Side-chain changes in an antibody Fv against a bacterial DsrE family protein

The target was a bacterial DsrE family protein: MCANAELPPFRLSRVPKILVHMTSGPESPTRAALGFLVAKAAVEEGHEVVLFLAGDSVQLLRDSVLDSLVGLGTGSLRESYDAVVASGARIYASGMSSKARGLGEEDLDDKPVELAMPNKLVQLALESDRVLTY

The starting Fv, with heavy (HC) and light (LC) chains each numbered sequentially: VH: EVQLVESGGGLIQPGGSLRLSCAASGFTFSSYVMSWVRQAPGKGLEWVSVIFLGGITNYADSVKGRFTISRDNSKNTLYLQMNSLRAEDTAVYYCARGLYAPLMGVWGQGTTVTVSS VL: DIQLTQSPSFLSASVGDRVTITCRASQGILKALAWYQQKPGKAPKLLIYAAKRLLSGVPSRFSGSGSGTEFTLTISSLQPEDFATYYCLHTSNDPTFGLGTKVEIK

Computed backbone of the complex, before any changes:
């Protein structure tokens, strides 16, 4: 029995790392907007943030969605996205989800988004101190 | 109506200490990441320090160990404690409110620190 | 540490000219780059963030572009109020300014 779980050693020069895993898209506008809003809040707290968009959430990367989506009580998706981008946070999107939904160069051009496979999500989760899913 | 007013600058000898203050008004101070930026006479901008909402702080290498950023949300005031001052610290010091952390959106007019014998 | 190299450090231009200022990062910073304008004796003013997003109230003659390591600020038709020093800033890890580009009247 034991536990123990030994405490993970945080290095003094490392900040806490948070993975925001997103699956909700324009069909659930409040949840989708919350994903980016929480990522923005984590950046404002000084944490390292990484995002992984999978499933319907990849649709948020279309400019027409970014520019128009507002969740109830969340403010605009564009504002939270811009804050995340301005912080230099890494944004991954599922390559399979993107292909299945027809996201192309026109949608991803000039966006700091790297397409990735599910194994990257697993790696990011194992490397992060906390994982939040929207 | 958003205002940031720096104070506490002045003439100080090398090795001395000063504390700068930045009085904030016209916004909810506790909701914003705050920074200090300096500019030596005739030179460019140099980021000095940032304090995040959770109290995490970061510093430029040139000031680490000598300067301490802090804030008092009850007084709407940001501080920069500057110790072991050097001639190279001579600059106008600006207080800045974050737009998106750590990006600086609104700036004060600055306070001048001169470190000279 | 990520260094920013601005070019040119100085340029002379006339009202109506198209002006382009370049900022190069020593490592990739995605789009975490901002542009500031500063006039003598004044605090800097944010113009552009996230490489290309204009801050509300900034004239549309200002534009930004770039990603990764190469970024530009363009003024499509220089106006008298645009003579100033321009700085890039990366907002990735520890923020760092470029050395500045002074735009003077010819």

All structures and effects described here were computed by a structure prediction model, and binding was never measured.

The first variant combined HC F52Y, LC L30G and LC K31Y, and was expected to leave affinity about the same. HC Y52 lay against target E44, E45 and G46, as the phenylalanine had. LC G30 gave up most of the leucine's packing on target R90 and P112, while LC Y31 traded a salt bridge with target D110 for contact with K111. Gains and losses may have cancelled, and the parent sequence was kept.

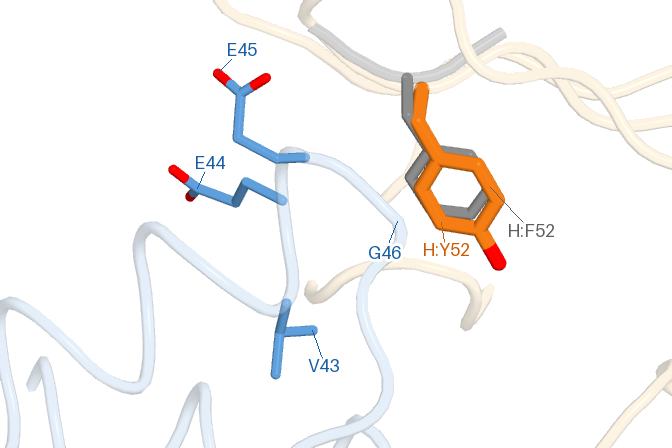
HC F52Y beside target V43 to G46, with the old side chain gray, the new one orange and target residues blue. These views use one predicted model apiece and draw its polar contacts as dashes; the description keeps to bonds found in a majority of the models.

HC Y100D alone was expected to reduce affinity sharply. In the parent sequence, this CDR-H3 tyrosine rested on target helix residues K40, E79, D82, A83 and A86. With aspartate, the Fv could not be placed reliably, probably because a broad ring had given way to a negative charge near target E79 and D82.

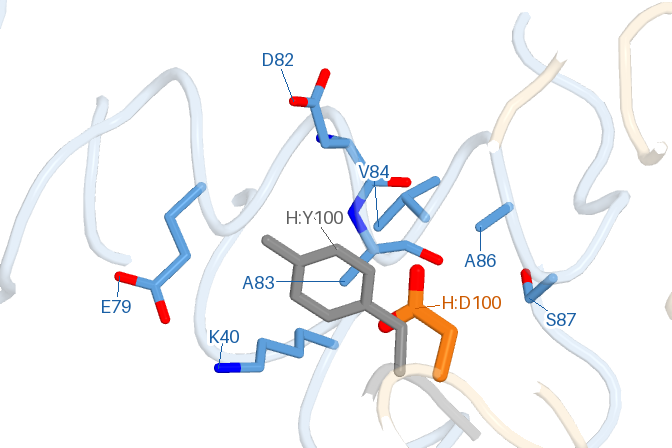
HC Y100D overlaid on the parent pose, near target K40, E79, D82, A83 and A86.

Together, HC L53E, I56Y and Y100F were also expected to reduce affinity greatly. HC L53 had packed against target E44 and shared a backbone hydrogen bond with it, while HC I56 touched target G46. No dependable complex emerged. Repulsion between the new glutamate and target E44 was plausible, but the added bulk at HC 56 or the missing hydroxyl at HC 100 could also have mattered.

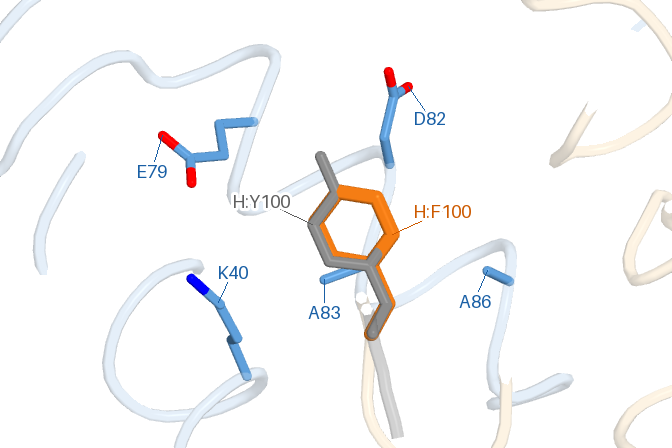
HC Y100F overlaid on the parent pose, among target K40, E79, D82, A83 and A86.

For HC A101T with LC L30G and K31Y, the expectation was a large reduction in affinity. HC A101 had sat against target V43 and E44, and the variant had no convincing binding mode. Both LC changes had been tolerated alongside HC F52Y, so suspicion fell on the branched threonine, which may have been too large for the alanine's space.

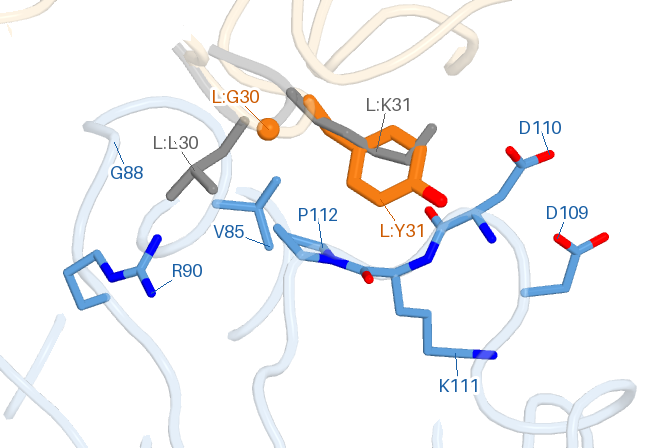
LC K31Y and L30G superimposed on the parent pose, near target R90, D110, K111 and P112.

The next variant carried HC L53H, G54N and A101Y, and was expected to reduce affinity severely. The original residues had fitted closely against target V43 to E45, with the HC G54 backbone hydrogen-bonding to target E45. The new placement was uncertain, so crowding at this helix end was only an inference.

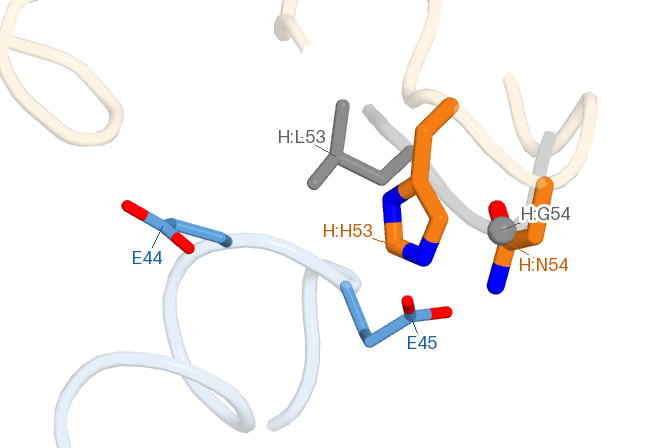
HC L53H and G54N superimposed on the parent pose, beside target E44 and E45.

LC A32G on its own was expected to reduce affinity. The alanine had only grazed target V85 to G88, and glycine made no lasting contact. Next door, LC K31 lost its salt bridge with target D110 and picked up contact with K111. The methyl group may therefore have helped hold CDR-L1 in shape.

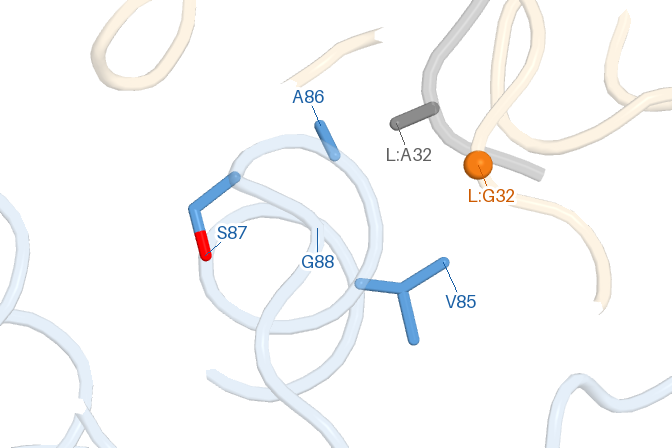
LC A32G opposite target V85, A86, S87 and G88.

A steep reduction in affinity was expected from HC V33R, F52W and Y100H. HC V33 and F52 had both leaned on target E44, and HC Y100 had covered the patch around target A83. Although arginine could in principle pair with glutamate, no reliable arrangement was found. Extra bulk near target E44 or the smaller, more polar ring at HC 100 might have been responsible.

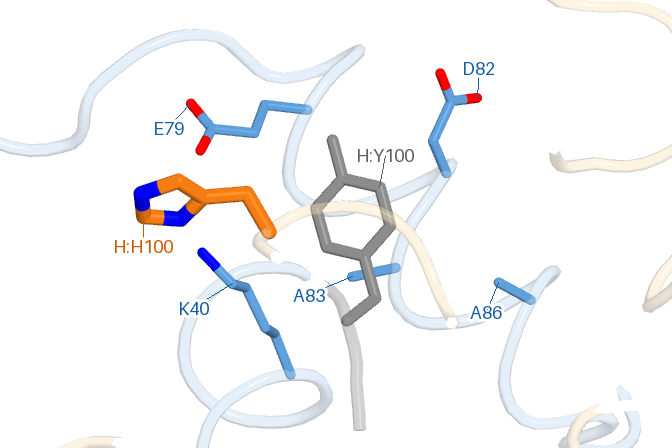
HC Y100H placed on the parent pose, with target K40, E79, D82, A83 and A86.

HC F52Y, G54S and N58Y, all in CDR-H2, were expected to enhance affinity. HC Y52 preserved the ring's contact with target E44 to G46. HC S54 packed against target E45 and hydrogen-bonded to its backbone, and HC Y58 reached target V15, whereas the asparagine had lacked a consistent partner. The wider footprint plausibly outweighed the loss of LC R53 packing on target D82, though no single change could be credited. This variant became the parent sequence.

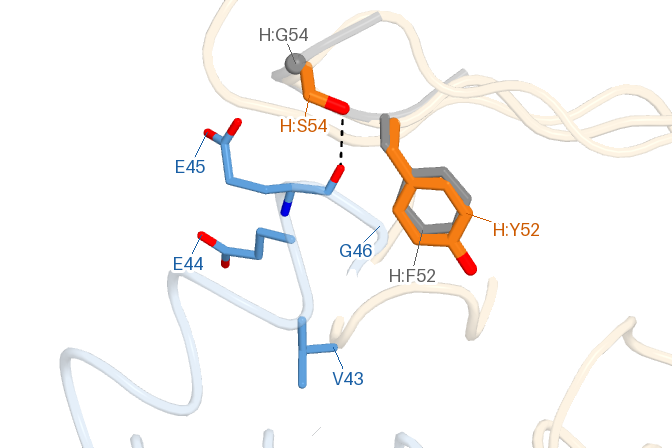
HC F52Y and G54S alongside target V43, E44, E45 and G46.

On that background, HC A101R was expected to reduce affinity drastically. Alanine had been tucked against target E44, and with arginine the complex could not be modelled with confidence. As with the earlier threonine and tyrosine variants, lack of room was the likely explanation, even with an opposite charge nearby.

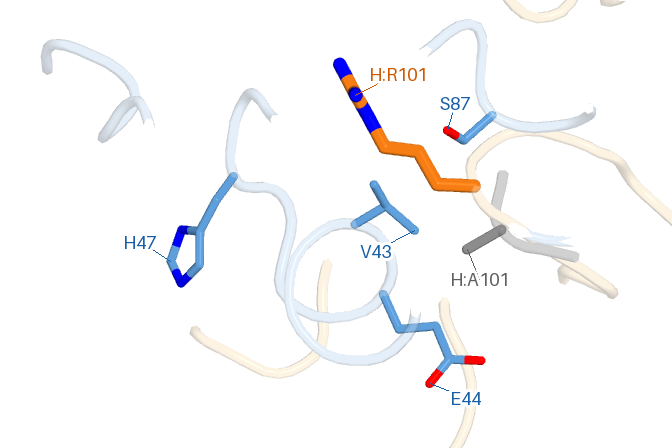
HC A101R near target V43, E44, H47 and S87.

With LC K31Q, T91S and P95I, affinity was expected to be enhanced. LC Q31 stayed against target P112 and hydrogen-bonded to the D110 backbone, a role well suited to a neutral amide. LC S91 kept the threonine's bond to the target A86 backbone, and LC 95 made no persistent contact before or after. Elsewhere, LC A50 met target A86 and LC K52 bonded to the target D110 backbone, while LC Y49 lost a hydrogen bond to target D82. All three changes entered the parent sequence, their separate contributions unresolved.

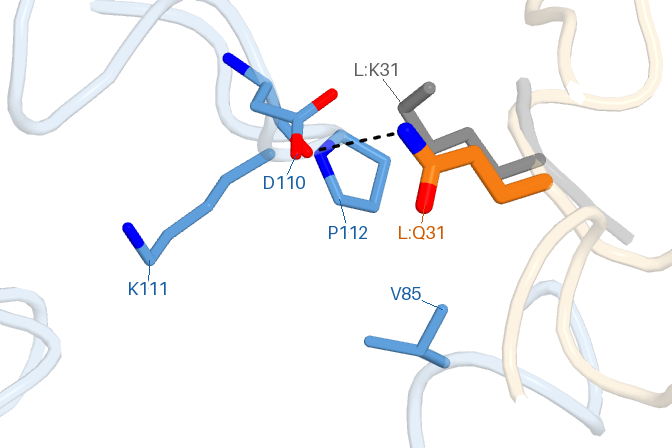
LC K31Q with target V85, D110, K111 and P112.

HC Y52T and Y58S, together with LC R53K, were expected to reduce affinity by a wide margin. The tyrosines had covered target E44 to G46 and V15, and LC R53 had formed a salt bridge with target D82. The variant had no trustworthy docked position. Small polar side chains probably could not replace the rings, and lysine may have kept arginine's charge without its geometry.

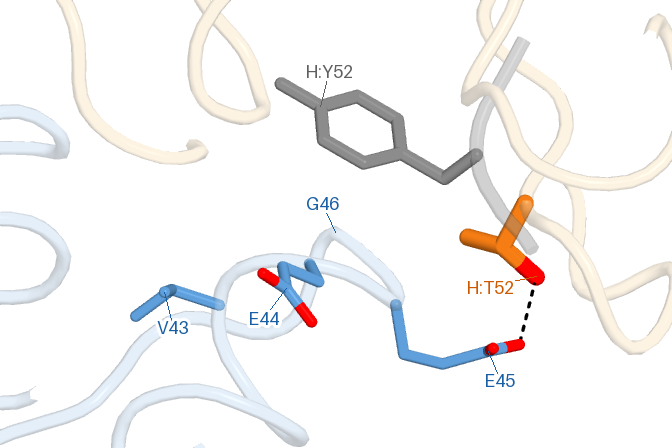
HC Y52T next to target V43, E44, E45 and G46.

Combining HC Y52S, HC Y100V and LC S91K was expected to reduce affinity strongly. HC S52 hydrogen-bonded to target E45 but no longer covered E44 or G46, and HC L53 lost its hold on target E44. HC V100 only brushed target A83 and A86, and LC K91 lost the bond to the target A86 backbone. New polar contacts apparently did not repay the lost packing and backbone bonds.

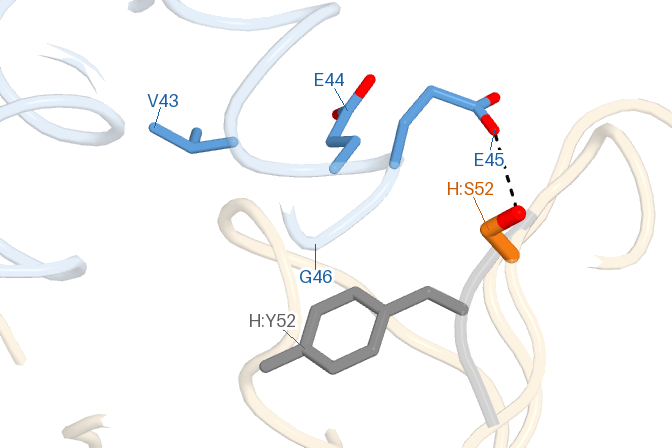
HC Y52S facing target V43, E44, E45 and G46.

Greatly reduced affinity was also expected for HC Y100L with LC Y49N and R53K. HC Y100 had lain on target A83 and A86, while LC Y49 skimmed target D82 and LC R53 paired with its charge. The prediction settled on no clear orientation. All three changes faced the same target helix, so they may jointly have undermined that side of the interface.

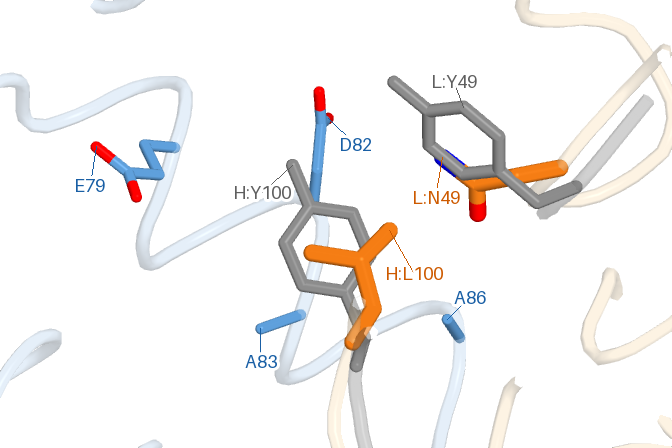
HC Y100L and LC Y49N by target E79, D82, A83 and A86.

The variant with HC V33K, LC K52N and LC S92H was expected to reduce affinity substantially. LC H92 gained hydrogen bonds to target E48 and the S87 backbone, but LC N52 lost both the salt bridge and the backbone bond with target D110. HC K33 scarcely met target E44, HC L53 came away from that residue, and HC Y100 left target A86. Losses on both chains seemed to outweigh the local gain.

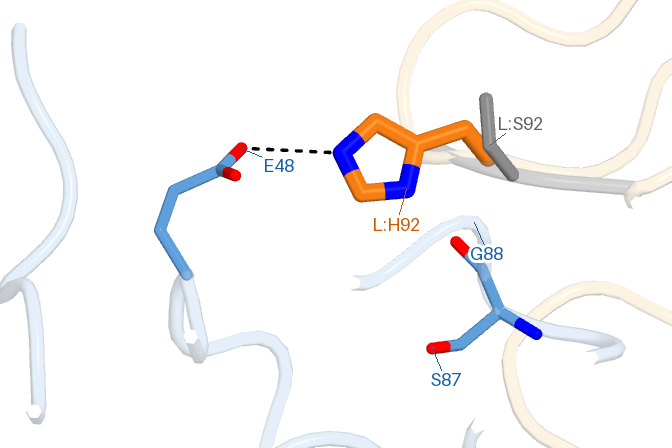
LC S92H near target E48, S87 and G88.

HC V33W, HC L53H and LC K52R likewise brought a large expected reduction in affinity. HC W33 still rested on target E44, but HC H53 lost the backbone bond there and only grazed target E45. LC R52 hardly engaged target D110 despite its positive charge, and LC L30 lost its packing on target R90. The larger side chains may have shifted the Fv out of register.

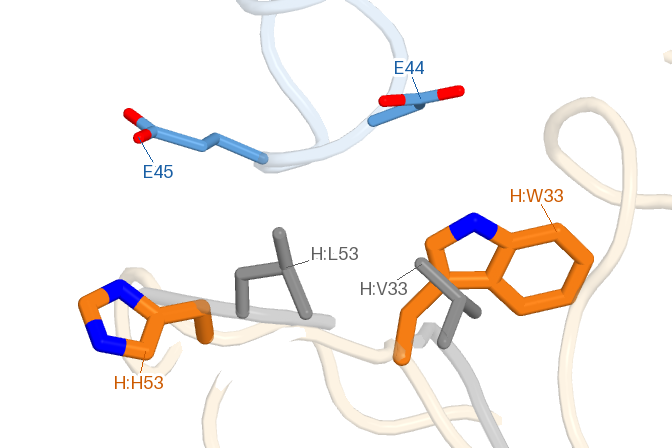
HC L53H and V33W beside target E44 and E45.

The single change LC S92G was expected to enhance affinity. Serine had made only glancing contact with target A86 to G88, and glycine remained marginal, so local contacts explained little. However, HC Y100 gained packing on target K40, and LC A50 on target V85. Removing the side chain may have let CDR-L3 relax and the Fv sit closer. The change was carried into the parent sequence.

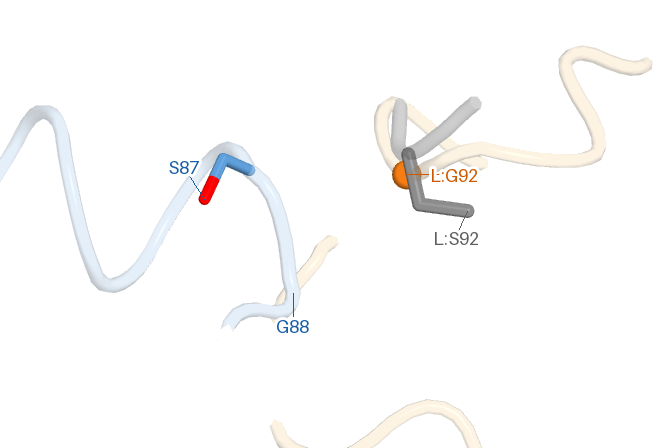
LC S92G next to target S87 and G88.

HC V33E with LC Q31V and A50F was expected to reduce affinity heavily. HC V33 had touched target E44, LC Q31 had bonded to the target D110 backbone, and LC A50 had fitted against target V85 and A86. No credible complex was predicted. Charge repulsion, loss of the amide and crowding by the phenyl ring were all possible causes.

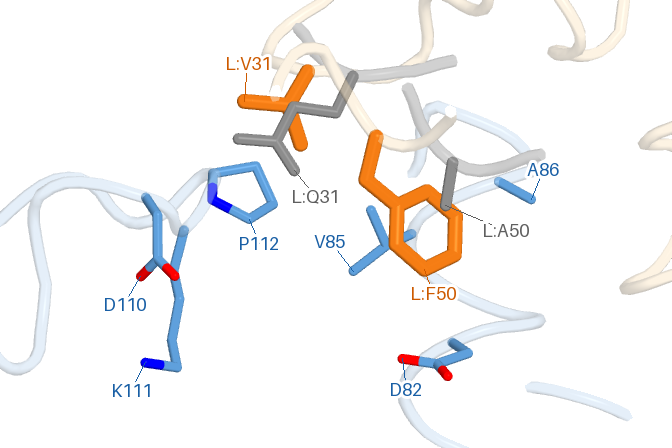
LC A50F and Q31V with target D82, V85, A86, D110 and P112.

The best design overall carried HC F52Y, G54S and N58Y with LC K31Q, T91S, S92G and P95I. Its interface was predicted with confidence, and together these changes were expected to enhance affinity greatly over the starting Fv.

Its sequence was: VH: EVQLVESGGGLIQPGGSLRLSCAASGFTFSSYVMSWVRQAPGKGLEWVSVIYLSGITYYADSVKGRFTISRDNSKNTLYLQMNSLRAEDTAVYYCARGLYAPLMGVWGQGTTVTVSS VL: DIQLTQSPSFLSASVGDRVTITCRASQGILQALAWYQQKPGKAPKLLIYAAKRLLSGVPSRFSGSGSGTEFTLTISSLQPEDFATYYCLHSGNDITFGLGTKVEIK

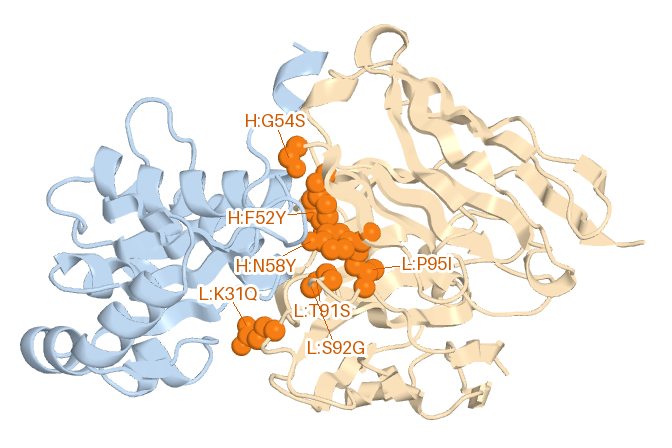
The whole final complex, with the target pale blue, the Fv pale orange and side chains that differ from the start as orange spheres.

Around target V43 to G46, the predictions favored close packing and backbone hydrogen bonds. That meant an aromatic ring at HC 52, leucine at HC 53, compact valine and alanine at HC 33 and 101, and, introduced as a set with HC Y52, serine at HC 54 and a tyrosine at HC 58 reaching target V15. Along the target helix from R78 to S87, the favored designs kept tyrosine at HC 100 and LC 49, alanine at LC 50, arginine at LC 53 for target D82, and a small hydroxyl side chain at LC 91. At target D110 to P112, they used leucine at LC 30, glutamine at LC 31 and lysine at LC 52.

Single changes gave the clearest guidance: the predictions favored glycine over serine at LC 92 but alanine over glycine at LC 32, and strongly disfavored aspartate at HC 100 and arginine at HC 101. Less directly, the combined variants argued against stripping out the interface tyrosines, enlarging the closely fitted alanines, or adding charged residues beside target E44, even positive ones.